Q: The target is the transcriptional repressor NrdR from bacteria, and the binder is a nanobody, numbered straight along the chain as shown rather than by an antibody scheme.
Target sequence: MRCPKCLHPDTKVVDSRSNKDNTNIRRRRQCPECSQRFSTLEETIREGLVVTKRDGRREDYDRTKIINGIKKAAQKRPINIEQIERITSAITDRLQTLFEAEIPSVRIGEEIMNQLKQVDKIAYVRFASVYKDFRDITELAKEIHSLNDN
Starting nanobody: QVQLQESGGGLVQPGGSLRLSCAASGDILKIYSVGWYRQAPGHQRELVAVKDLIGIADYTESVKGRFTISRDNARKMVYLQMNSLKPEDTAVYYCNAEVVRLEGYYFEYYDYWGQGTQVTVSS

Modelled complex:
């Protein structure tokens, strides 16, 4: 790290401290040439997630759209906003583990359905009926039957 | 564009019955729910009955056991059977359809409303 005063290229770390939740490290550095002290901050660089749609269009990942979809499917269900936030965070975390920068939109829909299936069968069926585009009662009945066998 | 047209309103005696009908036409992507709302003069529009895409119906408390929402998907029709009508049921009744469009990984929902049909229960 270059000294901000004398431009010496190789300053030394003399102290390091993490924040409360270990998401960043503040380092105190000293220049061996001019004795200038200064601080640097280390944190994970996180790029914005981009969603790639089936038709090739791209948009930013927006977790509020996931929250709103789950809230709609969960109408009149015993699922509160705190649970919906936790479900959405779990989906986001998993997608960030699986993908570096670009997420296929189909994978987001699948993760939402996988989480809903674990949480509430009615909310799952409401969401899946739209996402899988069920055309008739037979397809809906197959989906309900598969929930009972799993 | 989705168009909704109600019919079946009118004047009825207390304890009587009416059946409201709602015809849907136009470009419909997928109906997420259908419903009936009502508005009396000087009051806010209130939910009466709703039926979601998986067939679960819900009713406001004051009409439970008296009103029944149903739908005929083949004819794109929604009905409200109103039995044991009371003067407090007097209102303009509106048909509602909530249409859904898939936008990649999320759904956009659009509400469509009919023009309303008057139901008057004589006091």
């Amino acid at each position: 790290m270059r000294c901000p005063k004398c431009l010496h290229p190789d300053t030394k770390v003399v102290d390091s401290r993490s924040n409360k939740d270990n998401t960043n490290i503040r380092r105190r550095r000293q220049c061996p040439e001019c004795s200038q002290r200064f601080s640097t901050l280390e944190e994970t660089i996180r790029e914005g997630l981009v969603v790639t749609k089936r038709d090739g269009r791209r948009e930013d990942y927006d977790r509020t759209k996931i929250i709103n979809g789950i809230k709609k499917a969960a109408q009149k269900r015993p699922i509160n906003i705190e649970q919906i936030e936790r479900i959405t965070s779990a989906i986001t975390d998993r997608l960030q583990t699986l993908f570096e920068a670009e997420i296929p939109s189909v994978r987001i829909g699948e993760e939402i359905m996988n989480q809903l299936k674990q949480v509430d069968k009615i909310a799952y069926v409401r969401f899946a009926s739209v996402y899988k585009d069920f055309r008739d009662i037979t397809e809906l009945a197959k989906e309900i039957h598969s929930l009972n066998d799993n | 564009q989705v168009q909704l047209q109600e019919s079946g309103g009118g004047l009825v005696q207390p304890g009587g019955s009416l059946r409201l009908s709602c015809a849907a036409s136009g470009d419909i992507l997928k109906i997420y729910s259908v419903g009936w709302y009502r508005q009396a003069p000087g009051h806010q529009r209130e939910l009466v009955a709703v039926k979601d895409l998986i067939g679960i119906a819900d009713y406001t408390e004051s009409v439970k056991g008296r009103f029944t929402i149903s739908r005929d998907n083949a004819r794109k029709m929604v009905y409200l059977q109103m039995n044991s009508l009371k003067p407090e049921d007097t209102a303009v009744y509106y048909c509602n359809a909530e249409v859904v469009r898939l936008e990649g990984y999320y759904f956009e929902y659009y509400d469509y409303w009919g023009q309303g049909t008057q139901v008057t229960v004589s006091s």
Structures and outcomes here all come from computation, and no experiment has tested them. Trial 1 is Y109->F, late in CDR3. Does it make this nanobody a weaker binder of NrdR?

A: No, a stronger one is predicted, so F109 joins the template. Y109 lies against the target's K72, and F109 does the same. The lost hydroxyl had no listed partner, so leaving it out may simply spare the cost of burying a polar group. The neighbouring F107 does lose its packing on target Y131.

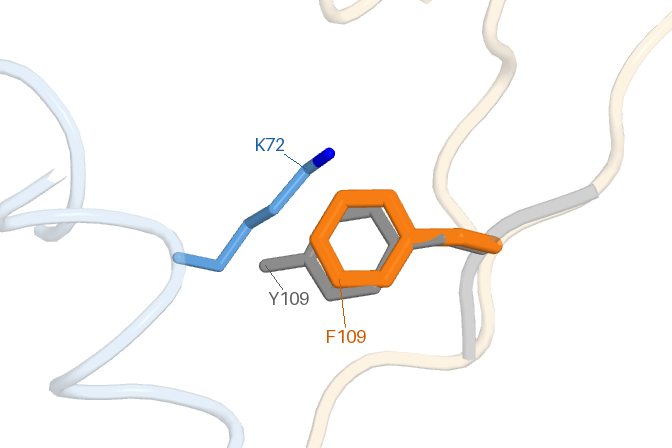
Y109->F beside target K72, with the old side chain gray, the new one orange and the target's residues blue. Only one of the repeated predictions is pictured each time, with dashes for its possible hydrogen bonds; the discussion ignores those that don't recur across predictions.

Q: Trial 2 is D58->E in CDR2. Is that something I'd regret ordering, binding-wise?

A: Not really; predicted binding is about the same, and the template keeps D58. The aspartate forms a salt bridge with the target's K76. Glutamate carries the same charge on a longer arm, keeps that bridge and also rests against K76. The charge probably matters more here than the length.

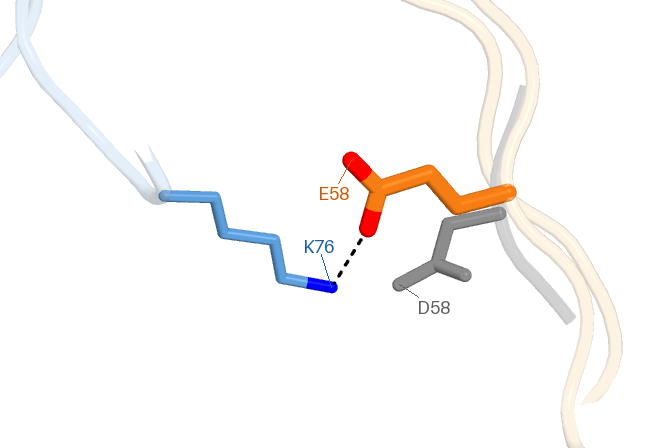
D58->E and the target's K76.

Q: Trial 3 pairs I56->S in CDR2 with G104->Q in CDR3. Would this variant bind weaker than the template, or stronger?

A: Much weaker, by prediction, so neither mutation is kept. I56 packs on the target's I122, while S56 only grazes R126. Q104 gains plenty: packing on target K53, R54 and S105, and an H-bond to S105. Meanwhile K30 loses its H-bond to the backbone of F134, L53 comes away from R126, and Y105 trades its H-bond to the backbone of D62 for one to E59. Losing a greasy side chain opposite I122 may hurt, but the pair can't be separated.

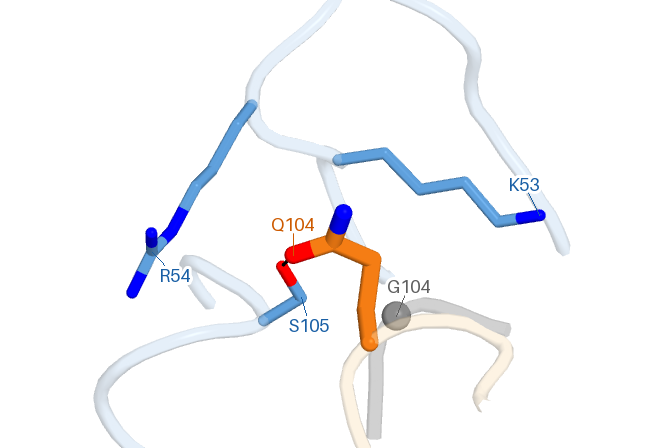
G104->Q with target residues K53, R54 and S105.

Q: Trial 4 is D52->G in CDR2. Summarise the binding consequence.

A: Greatly reduced binding is predicted, and D52 stays in the template. The aspartate makes a salt bridge with the target's R126. Glycine has no side chain to replace it, and the model no longer settles on a reliable arrangement. With a single mutation, the lost charge is the likeliest reason.

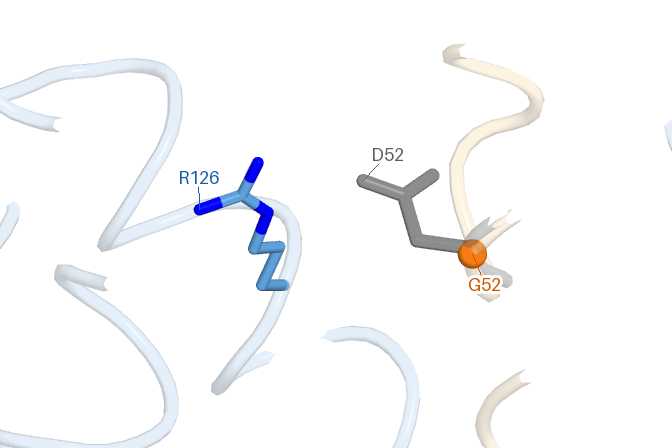
D52->G laid onto the earlier design's pose, near target R126.

Q: Trial 5 combines L53->D in CDR2 with G104->F and F109->L in CDR3. Does this make a weaker binder?

A: Yes, far weaker, according to the predictions; the template is unchanged. In the template, L53 packs on the target's R126 and S129, F109 packs on K72, and G104 only brushes S105 and Y131. The variant's placement is too uncertain for its new contacts to be read. Putting a charge where L53 was greasy is one plausible problem, but three mutations came together and none can be singled out.

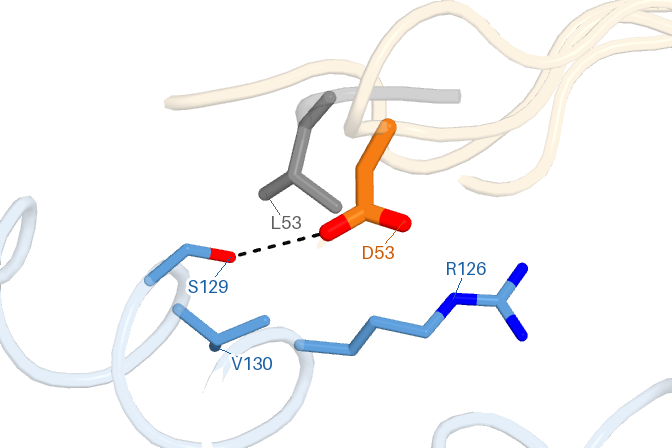
L53->D with target residues R126, S129 and V130.

Q: Trial 6 is F107->I in CDR3. Would I regret ordering it, binding-wise?

A: Probably; binding is predicted to get much worse, and F107 stays. Both side chains pack on the target's F127 and V130, so the contact list hardly explains the drop. The one listed loss is elsewhere: K30's H-bond to the backbone of F134. Isoleucine is greasy but not aromatic, so the missing ring may be what counts.

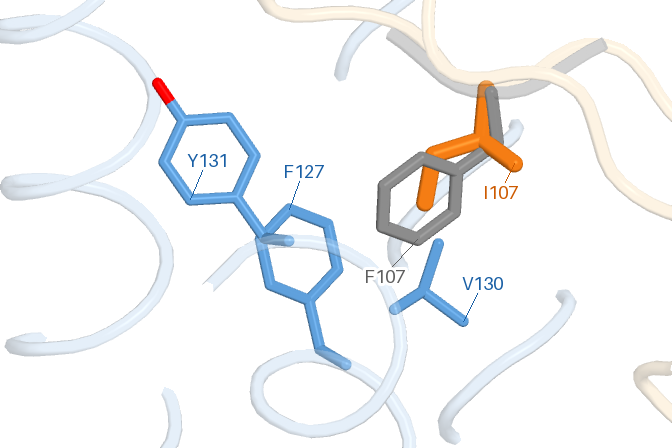
F107->I with target residues F127, V130 and Y131.

Q: Trial 7 is Y105->R, also in CDR3. Is this variant a weaker or stronger binder than the template?

A: Much weaker, most likely, so Y105 remains. The tyrosine packs on the target's V51, K65, I66 and I108 and makes an H-bond to the backbone of D62. With arginine, no dependable pose emerges. A positive charge is probably a poor guest among those greasy residues, with K65 also positive.

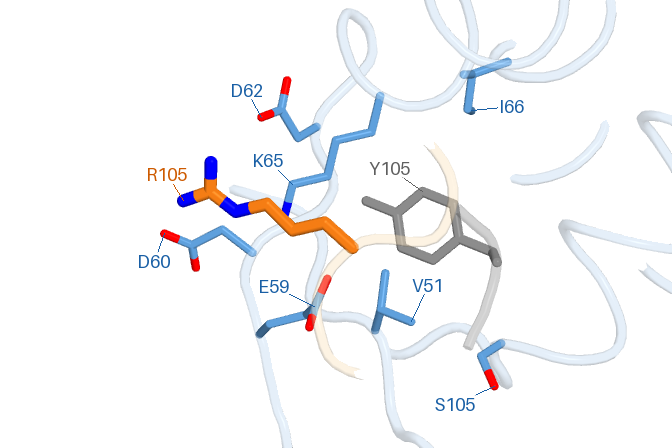
Y105->R laid onto the earlier design's pose, with target residues V51, E59, D60, D62, K65, I66 and S105.

Q: Trial 8 brings I56->E in CDR2 together with L102->F and Y105->L in CDR3. What is the binding consequence?

A: Sharply reduced binding is predicted, and none of the three is carried forward. Before the change, I56 packs on the target's I122, L102 on Y131, and Y105 on its V51, K65, I66 and I108 patch. Afterwards the pose is too unsure to list contacts. E56 would set a charge against greasy I122, and L105 gives up both ring and hydroxyl; either could contribute.

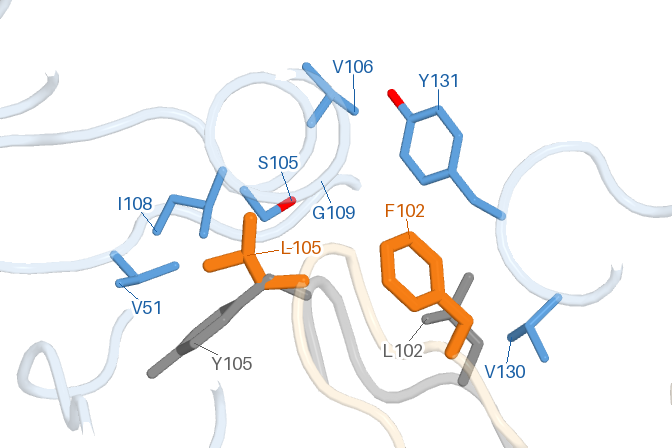
Y105->L and L102->F with target residues V51, S105, V106, I108, G109, V130 and Y131.

Q: Trial 9 is L53->I in CDR2 plus E103->R in CDR3. Does the pair weaken binding?

A: No, it is predicted to strengthen it, so I53 and R103 both enter the template. I53 packs on the target's R126 and S129 just as L53 does. E103 merely brushes K53, and R103 has no steady partner. Elsewhere, K30 gains a salt bridge with target D133 and I54 gains packing on I122. The direct contacts don't say which mutation helps.

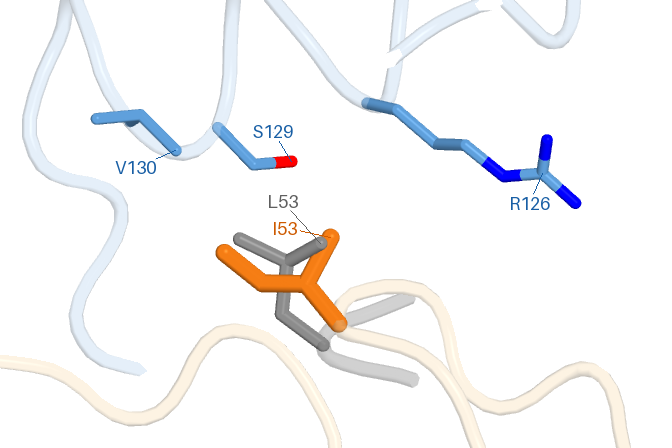
L53->I with target residues R126, S129 and V130.

Q: Trial 10 tries D58->E again, now on the updated template. Any regrets ordering this one?

A: Not really; binding again comes out about equal in the predictions, and D58 stays. Aspartate and glutamate alike pack on the target's K76 and hold a salt bridge with it. Either acid seems to satisfy that lysine.

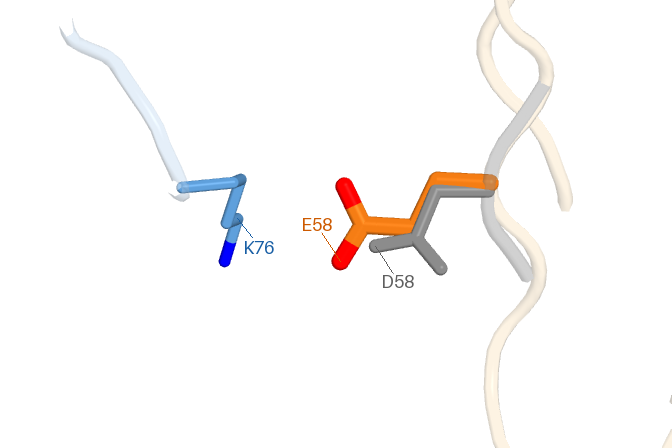
D58->E on the updated template, with target K76.

Q: Trial 11 joins A57->T in CDR2 with L102->N and Y105->W in CDR3. Weaker than the template, or stronger?

A: Stronger, by prediction, and T57, N102 and W105 are all carried forward. Position 57 has no steady target contact before or after. L102 packs on the target's Y131, while N102 only skims V130 and Y131. W105 keeps Y105's packing on V51, K65, I66 and I108, adds Y61, D62 and S105, and swaps the H-bond to D62's backbone for one to E59. R103 also gains a backbone H-bond to K53, and F107 packs on Y131. The larger aromatic at 105 is a reasonable candidate for the gain, though not an isolated one.

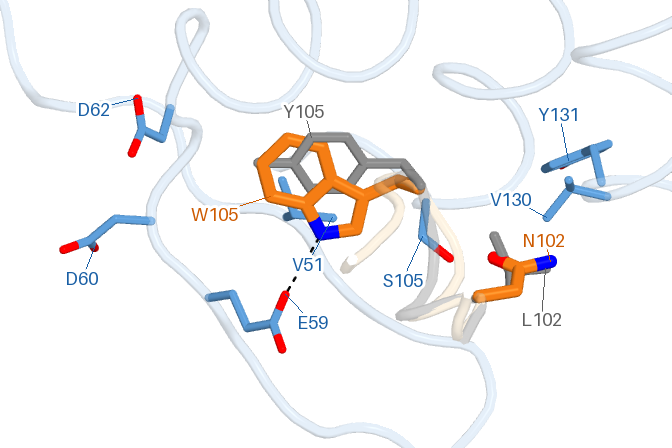
Y105->W and L102->N with target residues V51, E59, D60, D62, S105, V130 and Y131.

Q: Trial 12 is K30->H in CDR1 with Y106->R in CDR3. Summarise the consequence for binding.

A: Reduced binding is predicted, and the template stands. K30 packs on the target's V130, bridges D133 and makes an H-bond to the backbone of F134; H30 just touches D133. R106 keeps Y106's packing on K65 and gains a salt bridge with E59, but sits near K53, which has the same charge. N102 and W105 pick up contacts too, with the backbone of Y131 and with E59. Losing the lysine's firm positive charge may outweigh these gains, but the mutations are not separated.

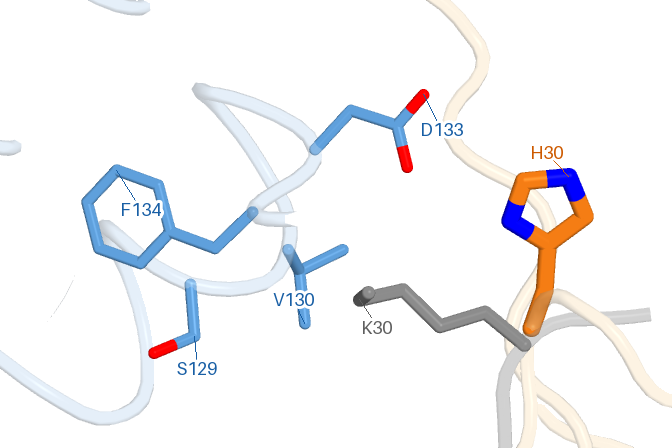
K30->H with target residues S129, V130, D133 and F134.

Q: Trial 13 groups Y32->A in CDR1, D58->R in CDR2 and G104->K in CDR3. Does it make a weaker binder?

A: Yes, much weaker in the predictions, so all three are dropped. Y32 packs on the target's K72 and V130 and makes H-bonds to the backbone of K72 and A73; A32 has no steady contact. R58 faces K76 with a like charge instead of a salt bridge. K104, like G104, makes only glancing contacts. The first two changes both look costly, but their shares are unknown.

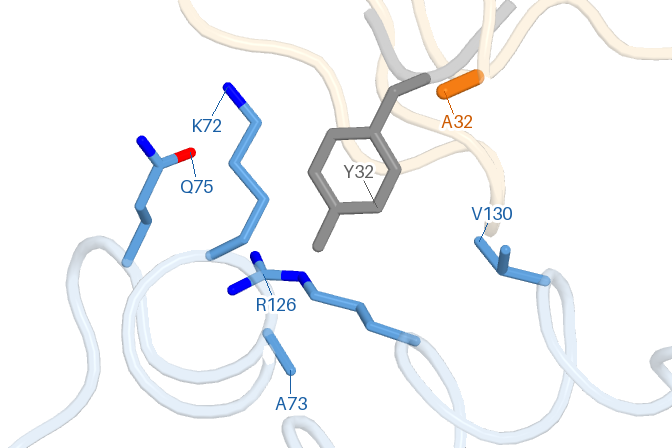
Y32->A with target residues K72, A73, Q75, R126 and V130.

Q: Trial 14 is K30->L in CDR1. Would I regret ordering that, binding-wise?

A: Probably; a large loss of binding is predicted, and K30 stays. L30 still packs on the target's V130, but the salt bridge with D133 and the H-bond to F134's backbone are gone. R103 swings in to bridge D133, evidently without making up the difference. Here the mutation stands alone, which suggests that the lysine's charge matters more than its greasy stem.

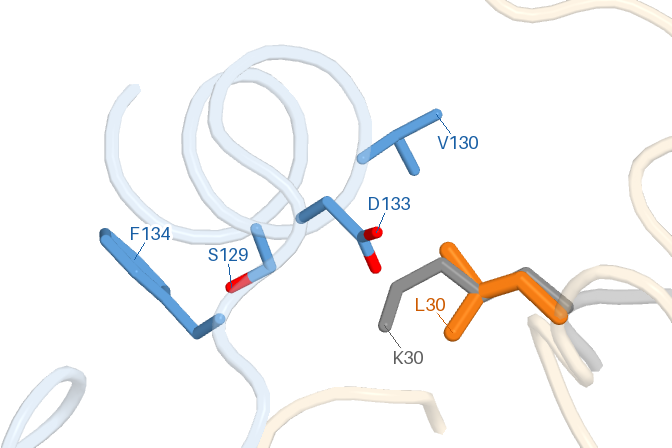
K30->L with target residues S129, V130, D133 and F134.

Q: Trial 15 is F107->T in CDR3. Weaker or stronger than the template?

A: Weaker, most likely, so F107 is retained. The phenylalanine packs on the target's F127, V130 and Y131; the threonine reaches only Y131. W105 and Y106 gain backbone H-bonds to Y131, while Y32 loses its H-bond to the backbone of A73. Threonine is small and has no ring, so it probably fills this greasy spot poorly.

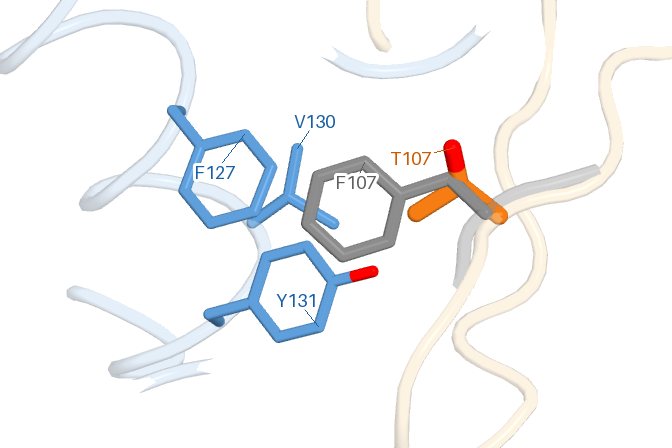
F107->T with target residues F127, V130 and Y131.

Q: Trial 16 changes three CDR3 neighbours: N102->P, R103->E and W105->Y. What happens to binding?

A: It is predicted to fall sharply, and the template is unchanged. Y105 packs only on the target's V51 and I108, with an H-bond to D62's backbone, so it covers much less than W105. E103 gains a salt bridge with R57 but gives up R103's backbone H-bond to K53. P102 loses even N102's light touch. The smaller aromatic may be part of the problem, but the trial can't isolate it.

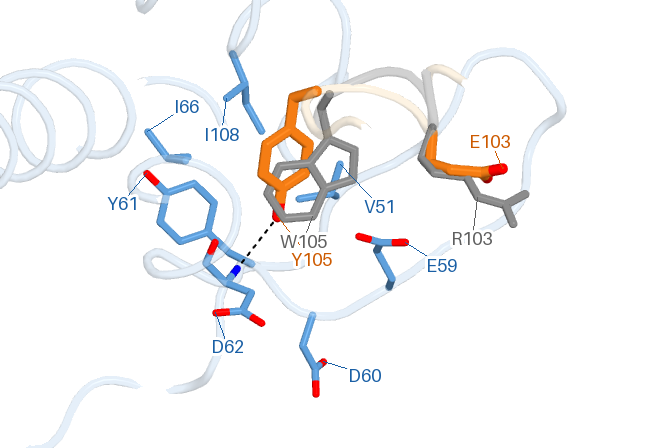
W105->Y and R103->E with target residues V51, E59, D60, Y61, D62, I66 and I108.

Q: Trial 17 is K30->S in CDR1, I56->V in CDR2 and F107->M in CDR3. Does this weaken the binder?

A: Yes, greatly, by prediction; none is kept. S30 loses all of K30's contacts, and V56 only skims the target's I122 and R126. M107 still packs on F127 and V130 and adds G69 and K72, but leaves Y131. R103 again bridges D133, yet Y32 loses its H-bonds to the backbone of K72 and A73. The missing lysine charge is a likely contributor, alongside two other changes.

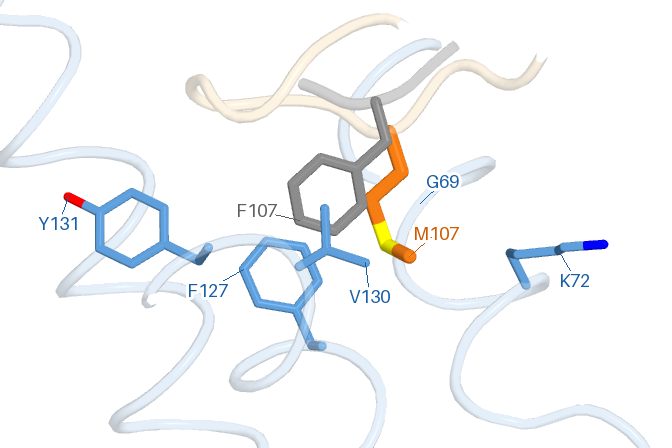
F107->M with target residues G69, K72, F127, V130 and Y131.

Q: Trial 18 is D58->Q in CDR2 with W105->F in CDR3. Is this one I'd regret ordering?

A: Probably; binding is predicted to be far worse, and the template holds. Q58 still packs on the target's K76 but, being uncharged, has no salt bridge. F105 packs on V51, E59, K65, I66 and I108, but loses W105's contacts with Y61, D62 and S105 and its H-bond to E59. Both changes remove a polar interaction, and the trial can't apportion the blame.

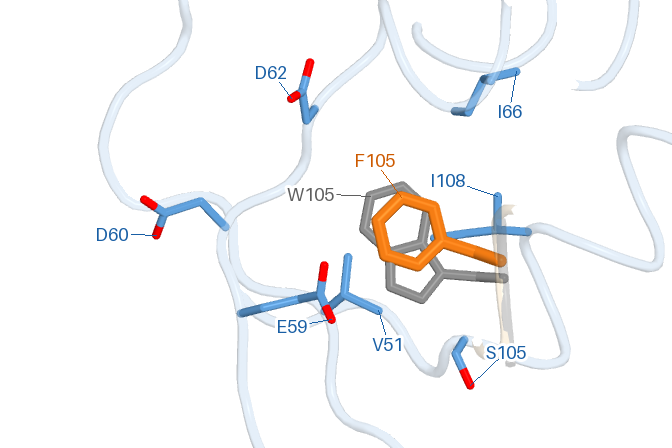
W105->F with target residues V51, E59, D60, D62, I66, S105 and I108.

Q: Which design ends up best, and what separates it from the start?

A: The template from trial 11, carrying L53->I, A57->T, L102->N, E103->R, Y105->W and Y109->F. It is predicted to bind far better than the starting nanobody.
Best design: QVQLQESGGGLVQPGGSLRLSCAASGDILKIYSVGWYRQAPGHQRELVAVKDIIGITDYTESVKGRFTISRDNARKMVYLQMNSLKPEDTAVYYCNAEVVRNRGWYFEFYDYWGQGTQVTVSS

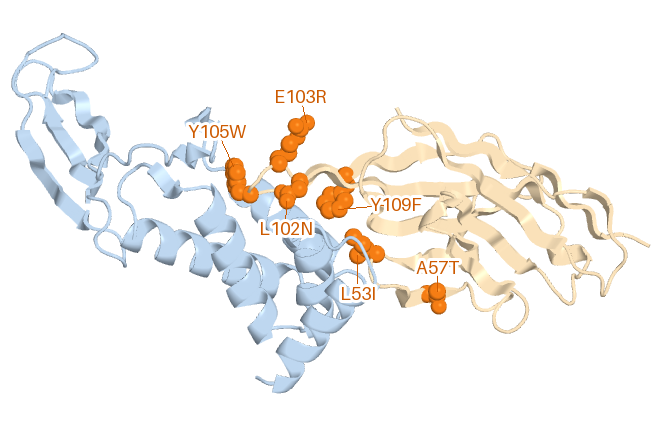
The whole final complex, target pale blue and binder pale orange, with the side chains that differ from the start as orange spheres.

Q: So what does this target want from a binder?

A: The predictions favor matched charges around a greasy, aromatic core. At 30, keep lysine for the target's D133: leucine alone fails badly, and histidine and serine sit in losing combinations. At 52, keep aspartate for R126. At 58, use either acid for K76; glutamine and arginine appear only in losing combinations.

For the core, position 107 wants phenylalanine against F127, V130 and Y131, since isoleucine and threonine each lose on their own. Position 105 wants a broad aromatic that can also make an H-bond. Tryptophan is the best seen, though it arrived with other changes; arginine alone fails badly, and leucine and phenylalanine fail in company. At 109, phenylalanine beats tyrosine over K72.

Other advice is more tentative. Keep isoleucine at 56 facing I122, tyrosine at 32 over K72 and V130, and a greasy leucine or isoleucine at 53, because their replacements were tested only in groups. Glycine at 104 is safest for now: glutamine, phenylalanine and lysine all appear in losing groups, none isolated. The benefits of N102 and R103 are also unproven individually. Above all, avoid removing a charge that has a partner, or trading a core aromatic for something smaller, in the hope that new contacts elsewhere will compensate. In these predictions, they rarely do.